Scientist: The target is a bacterial mRNA interferase, and the binder is a nanobody. Residues are numbered sequentially along each chain shown.
Target sequence: MVRGDIYDARLSPVEGSEQAGTRPVVIVSRDAINHNSPVIVVIPLTDAANVRRVYPNNVPIPSGEGGLTLDSVALAGQVRAIAVTRLVRRRGALPPATMSAIDRALRITLDL
Starting nanobody, the first parent: EVQLAESGGGLVEPGGSLRLSCAASGRTSGILTMGWGRQAPGKQRELVATIRRSGVARYVDSVKGRFTISRDNAKNTVYLQMNSLKPEDTAVYYCNAMYRDSSGDYYLSWGQGTQVTVSS

A model of the two together, with the target as the first chain:
């Protein structure tokens, strides 16, 4: 698995408004981590219908990108470390333009 | 910004048809996809159909074979042809657009909605 990959992942148990259940995530950790660590860093995706307002750290992702069947929104504010064993299946990879938007959303989220 | 204007909703009998339209205006050059969602009373909003600038369309399973999304790129307008309508299709239908601005940031806009009621 590499940075920019979309996987289905098991995210429960969670607390509060955290994204839960099995849902798509995008891998955002560097590949040295992805290949050598039992823990990686991801951003969860939600169905675009669930998002009434897009905040600066949200990234809309058009259907078809990354193997996604419908429009989604990446929630960079919920960036999260997870165990690799939470990954279920690969859906595809995001194109560079979308990953650039995710990079900007992460910088906003982390004040970098 | 992209502004969206829906039209074509109404009351129709089961088995009937309606055609929804949605015109996009404003900064339309960055539009990546247009589509439709719907919200039935007491339920969460759900996506229905989406179409890329290329014309590639995708549908949720509950409407496949009955609904057709199409677009007129010259008019920045998307259409939803709804055939074989069922009472379960009763909802407010919302147009949406995903677009990218000149800075490379991504946005999602929703329209105000148009009511579709399927009842005898």
């Amino acid at each position: 698995m590499v940075r920019g990959d979309i996987y289905d992942a098991r995210l429960s148990p969670v607390e509060g408004s955290e994204q839960a259940g099995t849902r798509p995530v995008v891998i955002v950790s560097r590949d040295a981590i992805n290949h050598n660590s039992p823990v990686i860093v991801v951003i969860p995706l939600t169905d675009a219908a669930n998002v009434r307002r897009v905040y600066p750290n949200n990234v809309p992702i058009p259907s078809g990108e990354g193997g996604l069947t419908l429009d989604s929104v990446a929630l960079a504010g919920q960036v999260r470390a997870i165990a690799v064993t939470r990954l279920v299946r690969r859906r595809g990879a995001l194109p560079p333009a979308t990953m650039s938007a995710i990079d900007r959303a992460l910088r906003i989220t982390l004040d970098l | 910004e992209v502004q969206l204007a829906e039209s074509g909703g109404g009351l129709v009998e089961p088995g009937g048809s309606l055609r929804l339209s949605c015109a996009a205006s404003g900064r339309t050059s960055g539009i990546l996809t247009m589509g439709w969602g719907r919200q039935a009373p007491g339920k969460q909003r759900e996506l229905v159909a989406t179409i890329r600038r290329s014309g590639v369309a995708r549908y949720v399973d509950s409407v496949k074979g009955r609904f057709t999304i199409s677009r007129d790129n010259a008019k920045n307008t998307v259409y939803l042809q709804m055939n074989s309508l069922k009472p379960e299709d009763t909802a407010v239908y919302y147009c949406n657009a995903m677009y990218r601005d000149s800075s490379g940031d991504y946005y999602l806009s929703w329209g105000q909605g148009t009511q579709v009621t399927v009842s005898s």
Every structure and every outcome discussed here comes from a structure prediction model; no assay has measured any of it. The first mutant is L108E, in CDR3 of the binder. How does it fare?

Colleague: The predicted effect is negative, and large. In the parent, binder Leu108 sits against Ala48, Val54 and Pro60 of the target, a greasy patch. With glutamate there, the model no longer settles on a trustworthy placement, so no new contacts can be read. A likely reason is that a charged side chain is a poor match for nonpolar neighbors. The parent stays.

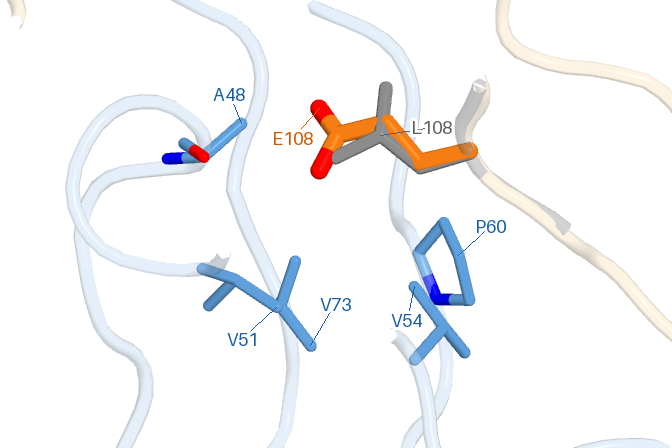
Close-up of L108E laid onto the parent's pose, with the old side chain in gray, the new one in orange and target residues, including Ala48, Val54 and Pro60, in blue. These views use one predicted model apiece and draw its polar contacts as dashes; a bond that most other predictions lack is treated as absent in the text.

Scientist: Next door in CDR3, what does Y107E do to that same parent?

Colleague: It is predicted to be tolerated, scoring about level with the parent, so it is not carried forward. Tyr107 only grazes target Pro60, and Glu107 only grazes Val54 and Pro60. Nearby, the backbone hydrogen bond from binder Gly104 to target Arg104 disappears, and Leu108 loses its packing on Val54 and Pro60. The side chain at 107 probably matters little because it touches so little in either form.

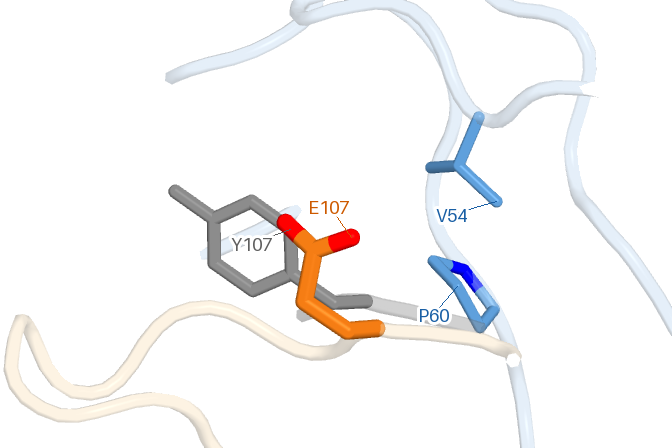
Close-up of Y107E, with target residues Val54 and Pro60.

Scientist: Now a triple mutant, all in CDR3: M98F/R100K/L108F. What is the prediction?

Colleague: It is far inferior by the score, and the parent is kept. Met98 packs on target Pro60, Ile61, Pro62 and Asp71, Arg100 just brushes Ala97, and Leu108 fills its nonpolar patch. None of the three replacements has a reliable placement. Two of them put bulky aromatic rings where flexible or compact side chains fit, so crowding is a plausible cause, but the three changes cannot be separated here.

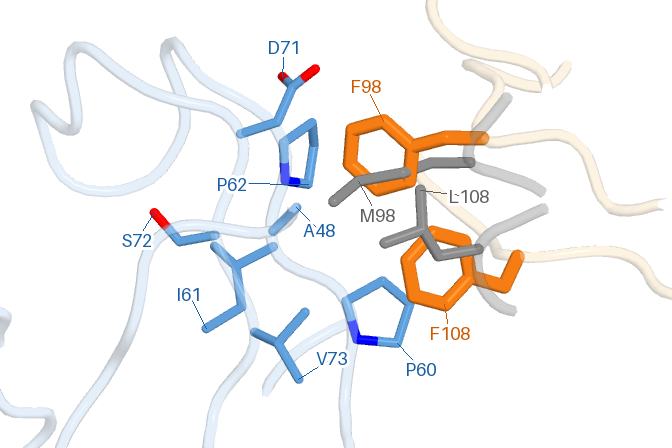
Close-up of M98F and L108F, with target residues including Ala48, Pro60, Pro62 and Asp71.

Scientist: And T33R/T50N/M98Y, which touches CDR1, CDR2 and CDR3 at once?

Colleague: This one is predicted to be damaging, again by a wide margin, so the parent survives. Before the change, Thr33 packs on target Pro62, Thr50 hydrogen-bonds to Asp71, and Met98 covers the Pro60 to Pro62 stretch and Asp71. Afterwards the model offers no dependable pose. The replacements at 33 and 98 are both bulkier, which may be too much for the space, though no single change can be blamed.

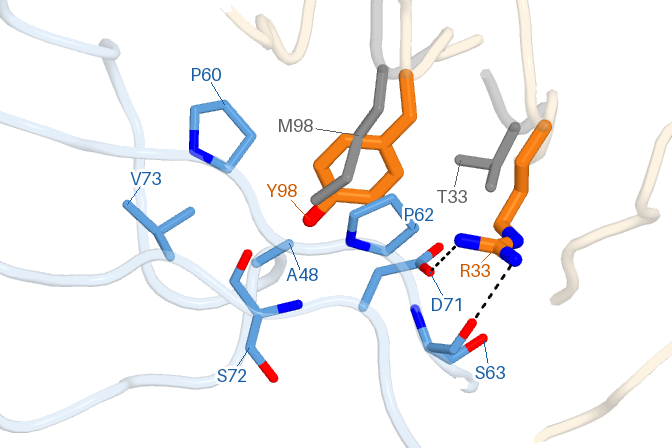
Close-up of M98Y and T33R, with target residues including Pro60, Pro62, Ser63 and Asp71.

Scientist: What about M98I/Y107E, both in CDR3?

Colleague: The predicted effect is positive and large, and this mutant becomes the new parent. Ile98 keeps the packing on target Pro60, Pro62 and Asp71, losing only Ile61. Glu107 still just skims Val54 and Pro60, while Val60 in the binder's framework lets go of Leu70. Since Y107E alone is roughly neutral, the gain points toward M98I or the pairing, but M98I is not tested by itself. The contact changes alone don't account for so big a step.

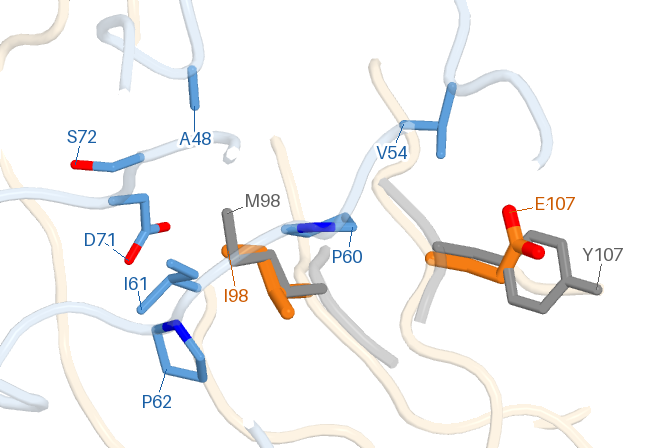
Close-up of M98I and Y107E, with target residues including Val54, Pro60, Pro62 and Asp71.

Scientist: On that new parent, consider T33L in CDR1 with Y106F in CDR3.

Colleague: By the score it is far inferior, so nothing is carried forward. In this parent, Thr33 packs on target Pro62 and hydrogen-bonds to Asp71, while Tyr106 packs on Pro60 and Pro62 and hydrogen-bonds to Thr98. Both replacements remove a hydroxyl group, and the confident pose goes with them. Losing that polarity is a reasonable suspect, but the pair doesn't show which loss counts.

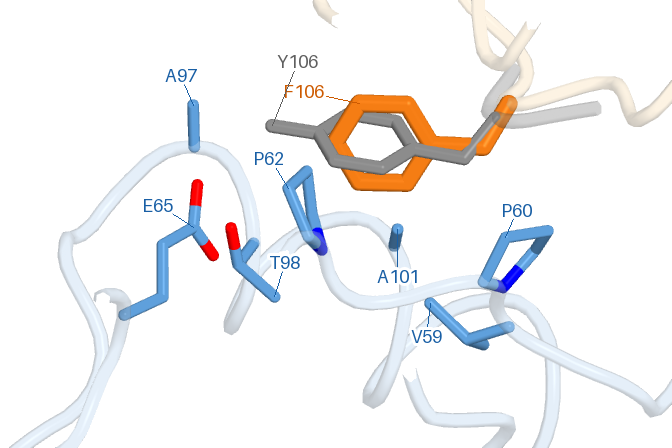
Close-up of Y106F, with target residues including Pro60, Pro62 and Thr98.

Scientist: Then R52Y in CDR2 together with I98D in CDR3?

Colleague: A strongly negative predicted effect; the parent holds. Arg52 only lightly meets target Ser63 and Gly64, whereas Ile98 packs on Pro60, Pro62 and Asp71. The mutant has no pose worth reading. Aspartate at 98 would bring a negative charge toward the target's own Asp71 and give up a nonpolar surface, which probably hurts. The contribution of R52Y stays unknown.

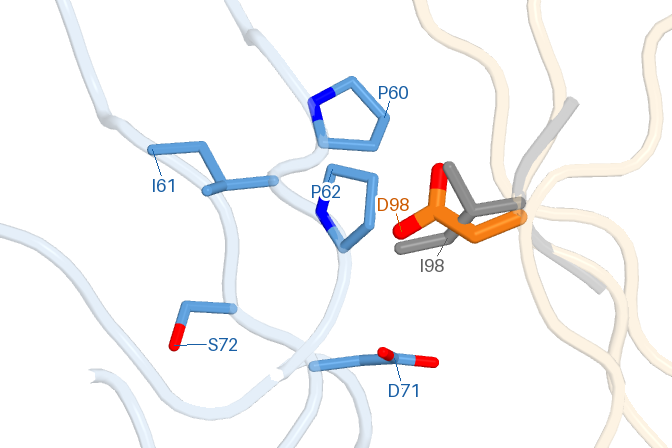
Close-up of I98D laid onto the parent's pose, with target residues including Pro60, Pro62 and Asp71.

Scientist: D105Y, also in CDR3: what happens there?

Colleague: Little changes; it is predicted to be tolerated, and the parent remains in place. Asp105 forms a salt bridge with target Arg104. Tyr105 gives that up but packs on the same arginine. One kind of contact seems to stand in for the other, since an aromatic ring can lie against an arginine side chain.

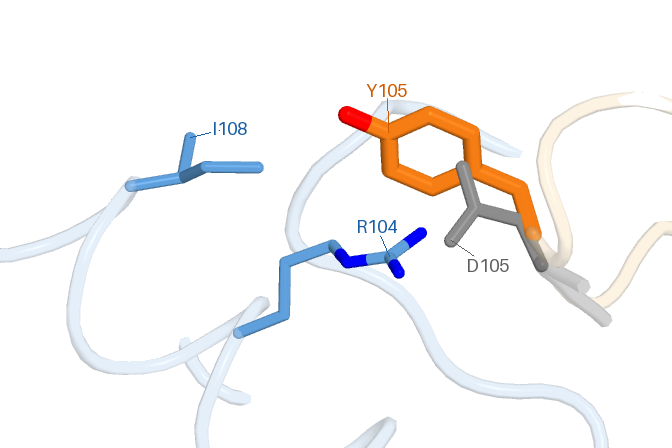
Close-up of D105Y, with target residues Arg104 and Ile108.

Scientist: In CDR2, how does R58N compare with the parent?

Colleague: It is superior by the score, a plain gain, and it becomes the parent. Arg58 packs on target Thr69, and the shorter Asn58 still does. Elsewhere, binder Thr50 picks up packing on Leu70. The arginine's length and charge evidently aren't needed in this model, but the contacts explain the improvement only in part.

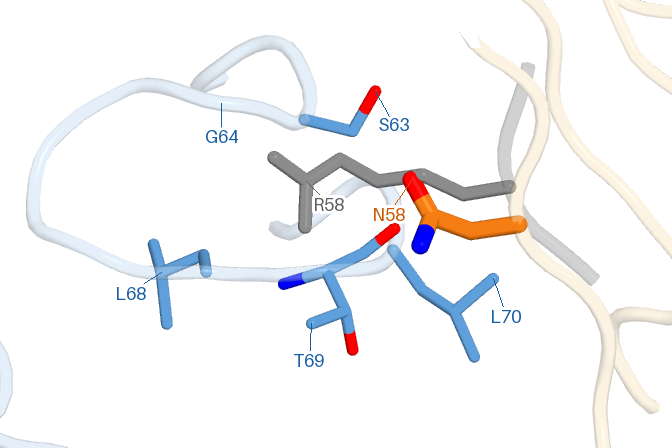
Close-up of R58N, with target residues including Ser63, Thr69 and Leu70.

Scientist: Back to CDR3 with Y106K. What does lysine do there?

Colleague: The replacement is predicted to be damaging, to a moderate degree, so the parent is unchanged. Oddly, Lys106 keeps the packing on target Pro60 and Pro62 and the hydrogen bond to Thr98, and even adds a salt bridge with Glu65. Nearby, Leu108 gains Val51 but loses Pro60. The listed contacts don't explain the drop; one possibility is that a charged chain pays a price for lying against prolines.

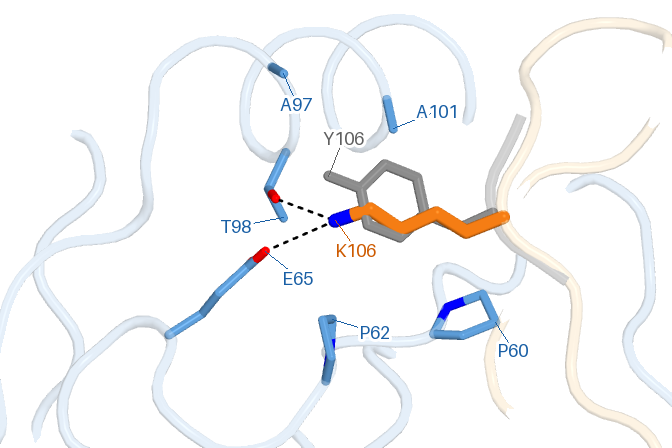
Close-up of Y106K, with target residues including Pro60, Pro62, Glu65 and Thr98.

Scientist: The next mutant is N58V/N96Y/Y106M, one replacement in CDR2 and two in CDR3.

Colleague: It is predicted to be advantageous, by a plain margin, and all three replacements pass into the new parent. Asn96 merely grazes target Asp71, while Tyr96 packs on it and hydrogen-bonds to it. Met106 gives up the hydrogen bond to Thr98 but packs on Val59, Pro60 and Pro62. Val58 trades its packing on Thr69 for light touches on Ser63, Thr69 and Leu70. Around them, Thr33 now packs on Asp71, Thr50 hydrogen-bonds to Asp71 but leaves Leu70, and Arg52 hydrogen-bonds to Ser63. Tyr96 makes the clearest new contact, yet the credit belongs to the trio.

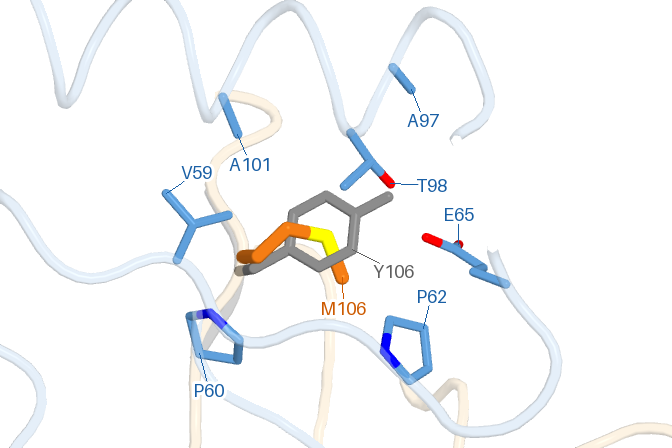
Close-up of Y106M, with target residues including Val59, Pro60, Pro62 and Thr98.

Scientist: Against this parent, what of R52Y/I98Y/D105T, spanning CDR2 and CDR3?

Colleague: Far inferior by the score, and none of it is kept. The parent has Arg52 on target Ser63, Ile98 on Pro60, Pro62 and Asp71, and Asp105 in its salt bridge with Arg104. The mutant has no credible pose. Tyrosine at 98 is bulkier than isoleucine and threonine at 105 cannot carry the charge, so either could contribute, but the combination hides the culprit.

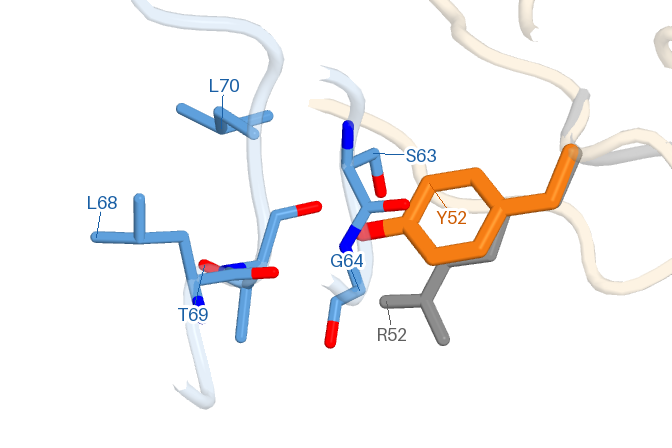
Close-up of R52Y laid onto the parent's pose, with target residues including Ser63, Thr69 and Leu70.

Scientist: L108K returns to the CDR3 leucine. How does it do?

Colleague: The predicted effect is negative and large; the parent stands. Leu108 now packs on target Val51, Val54 and Pro60, and with lysine the model cannot place the complex with confidence. As with glutamate, a charge facing a nonpolar patch is the likely problem, this time with the opposite sign.

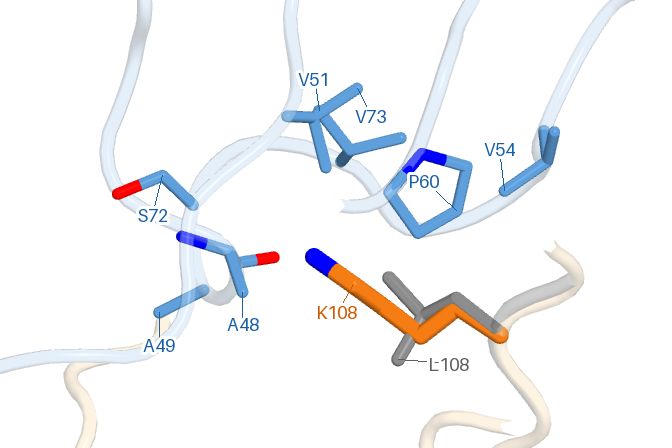
Close-up of L108K laid onto the parent's pose, with target residues including Val51, Val54 and Pro60.

Scientist: And L108F, which keeps the position nonpolar?

Colleague: That too is predicted to be strongly damaging, and the parent is retained. Here there is a pose to inspect: Phe108 packs on target Ala48, Val51, Val54, Pro60 and Val73, more residues than leucine reaches. The cost appears elsewhere. Leu32 and Thr33 lose Pro62, and Thr33 loses its hydrogen bond to Asp71, although Thr50 gains packing on that aspartate. The larger ring may be satisfied locally at the expense of the CDR1 contacts.

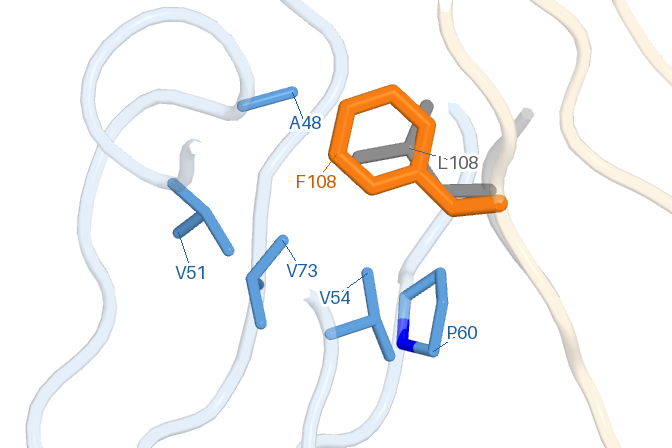
Close-up of L108F, with target residues Ala48, Val51, Val54, Pro60 and Val73.

Scientist: Next, R52G in CDR2 with S103T and L108D in CDR3?

Colleague: Another large loss is predicted, leaving the parent as it is. Arg52 packs on and hydrogen-bonds to target Ser63, Ser103 has no steady contact, and Leu108 holds the nonpolar patch. No reliable pose remains. Aspartate at 108 is a likely contributor, since charge fares badly there on its own, while glycine also removes everything the Arg52 side chain offers.

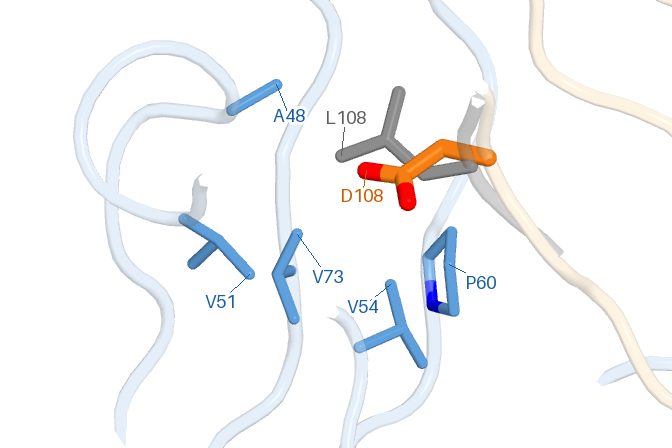
Close-up of L108D laid onto the parent's pose, with target residues including Val51, Val54 and Pro60.

Scientist: What about R52Y/V58L in CDR2 plus I98V in CDR3?

Colleague: It is predicted to be highly damaging, and the parent is not replaced. Arg52 has its Ser63 contacts, Val58 lightly touches target Ser63, Thr69 and Leu70, and Ile98 packs on Pro60, Pro62 and Asp71. The model gives no firm placement for the mutant. V58L and I98V are mild changes in chemistry, so losing the arginine is a fair suspect, but only a suspect.

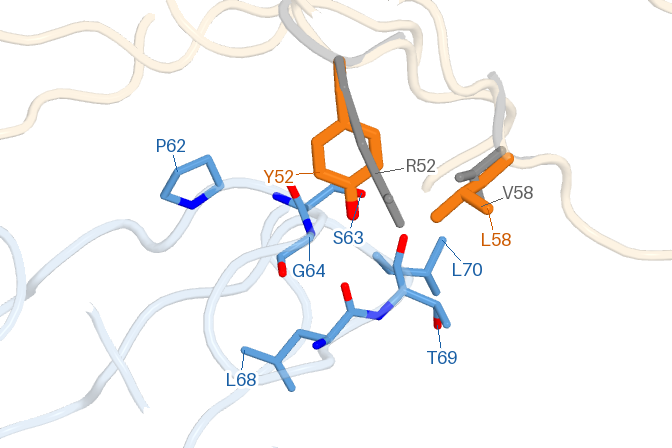
Close-up of R52Y and V58L laid onto the parent's pose, with target residues including Ser63, Thr69 and Leu70.

Scientist: Which design stands at the end, and what separates it from the start?

Colleague: The best is the N58V/N96Y/Y106M mutant, predicted to be far superior to the starting nanobody. Relative to that start it carries R58V, N96Y, M98I, Y106M and Y107E.
Final sequence: EVQLAESGGGLVEPGGSLRLSCAASGRTSGILTMGWGRQAPGKQRELVATIRRSGVAVYVDSVKGRFTISRDNAKNTVYLQMNSLKPEDTAVYYCYAIYRDSSGDMELSWGQGTQVTVSS

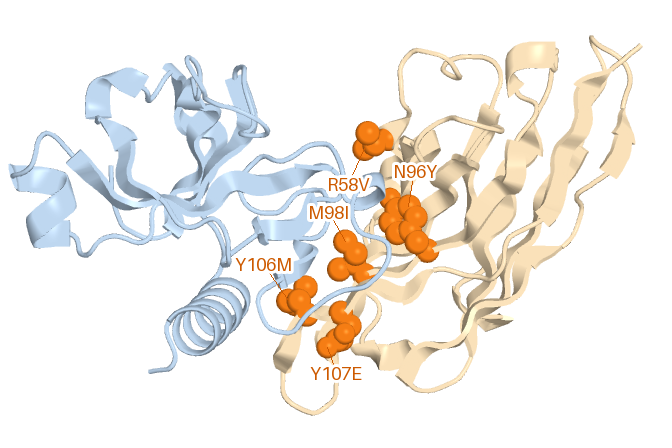
The whole final complex, with the target in pale blue, the binder in pale orange and the side chains that differ from the start as orange spheres.

Scientist: So what does this target want from a binder?

Colleague: The predictions favor a compact, nonpolar CDR3 set against the target's Val51, Val54, Val59, Pro60 and Pro62, with polar contacts around it. Position 108 is the clearest case: leucine suits it, while glutamate, lysine and phenylalanine each fare far worse as single replacements, so avoid both charge and extra bulk. At 98, isoleucine belongs to the best design; aromatic, acidic and valine versions all score far lower, but always in company. At 106, methionine sits in a winning trio, and lysine alone is worse than tyrosine.

Around target Asp71, the model favors hydrogen-bonding side chains: Thr33, Thr50 and Tyr96. Arg52 is best left to hold Ser63, with the caution that its replacements are only seen in combinations. Asp105 pairs with target Arg104, though tyrosine serves about as well. Position 58 does not need arginine, and 107 tolerates glutamate. Whether any of these designs truly binds remains unknown.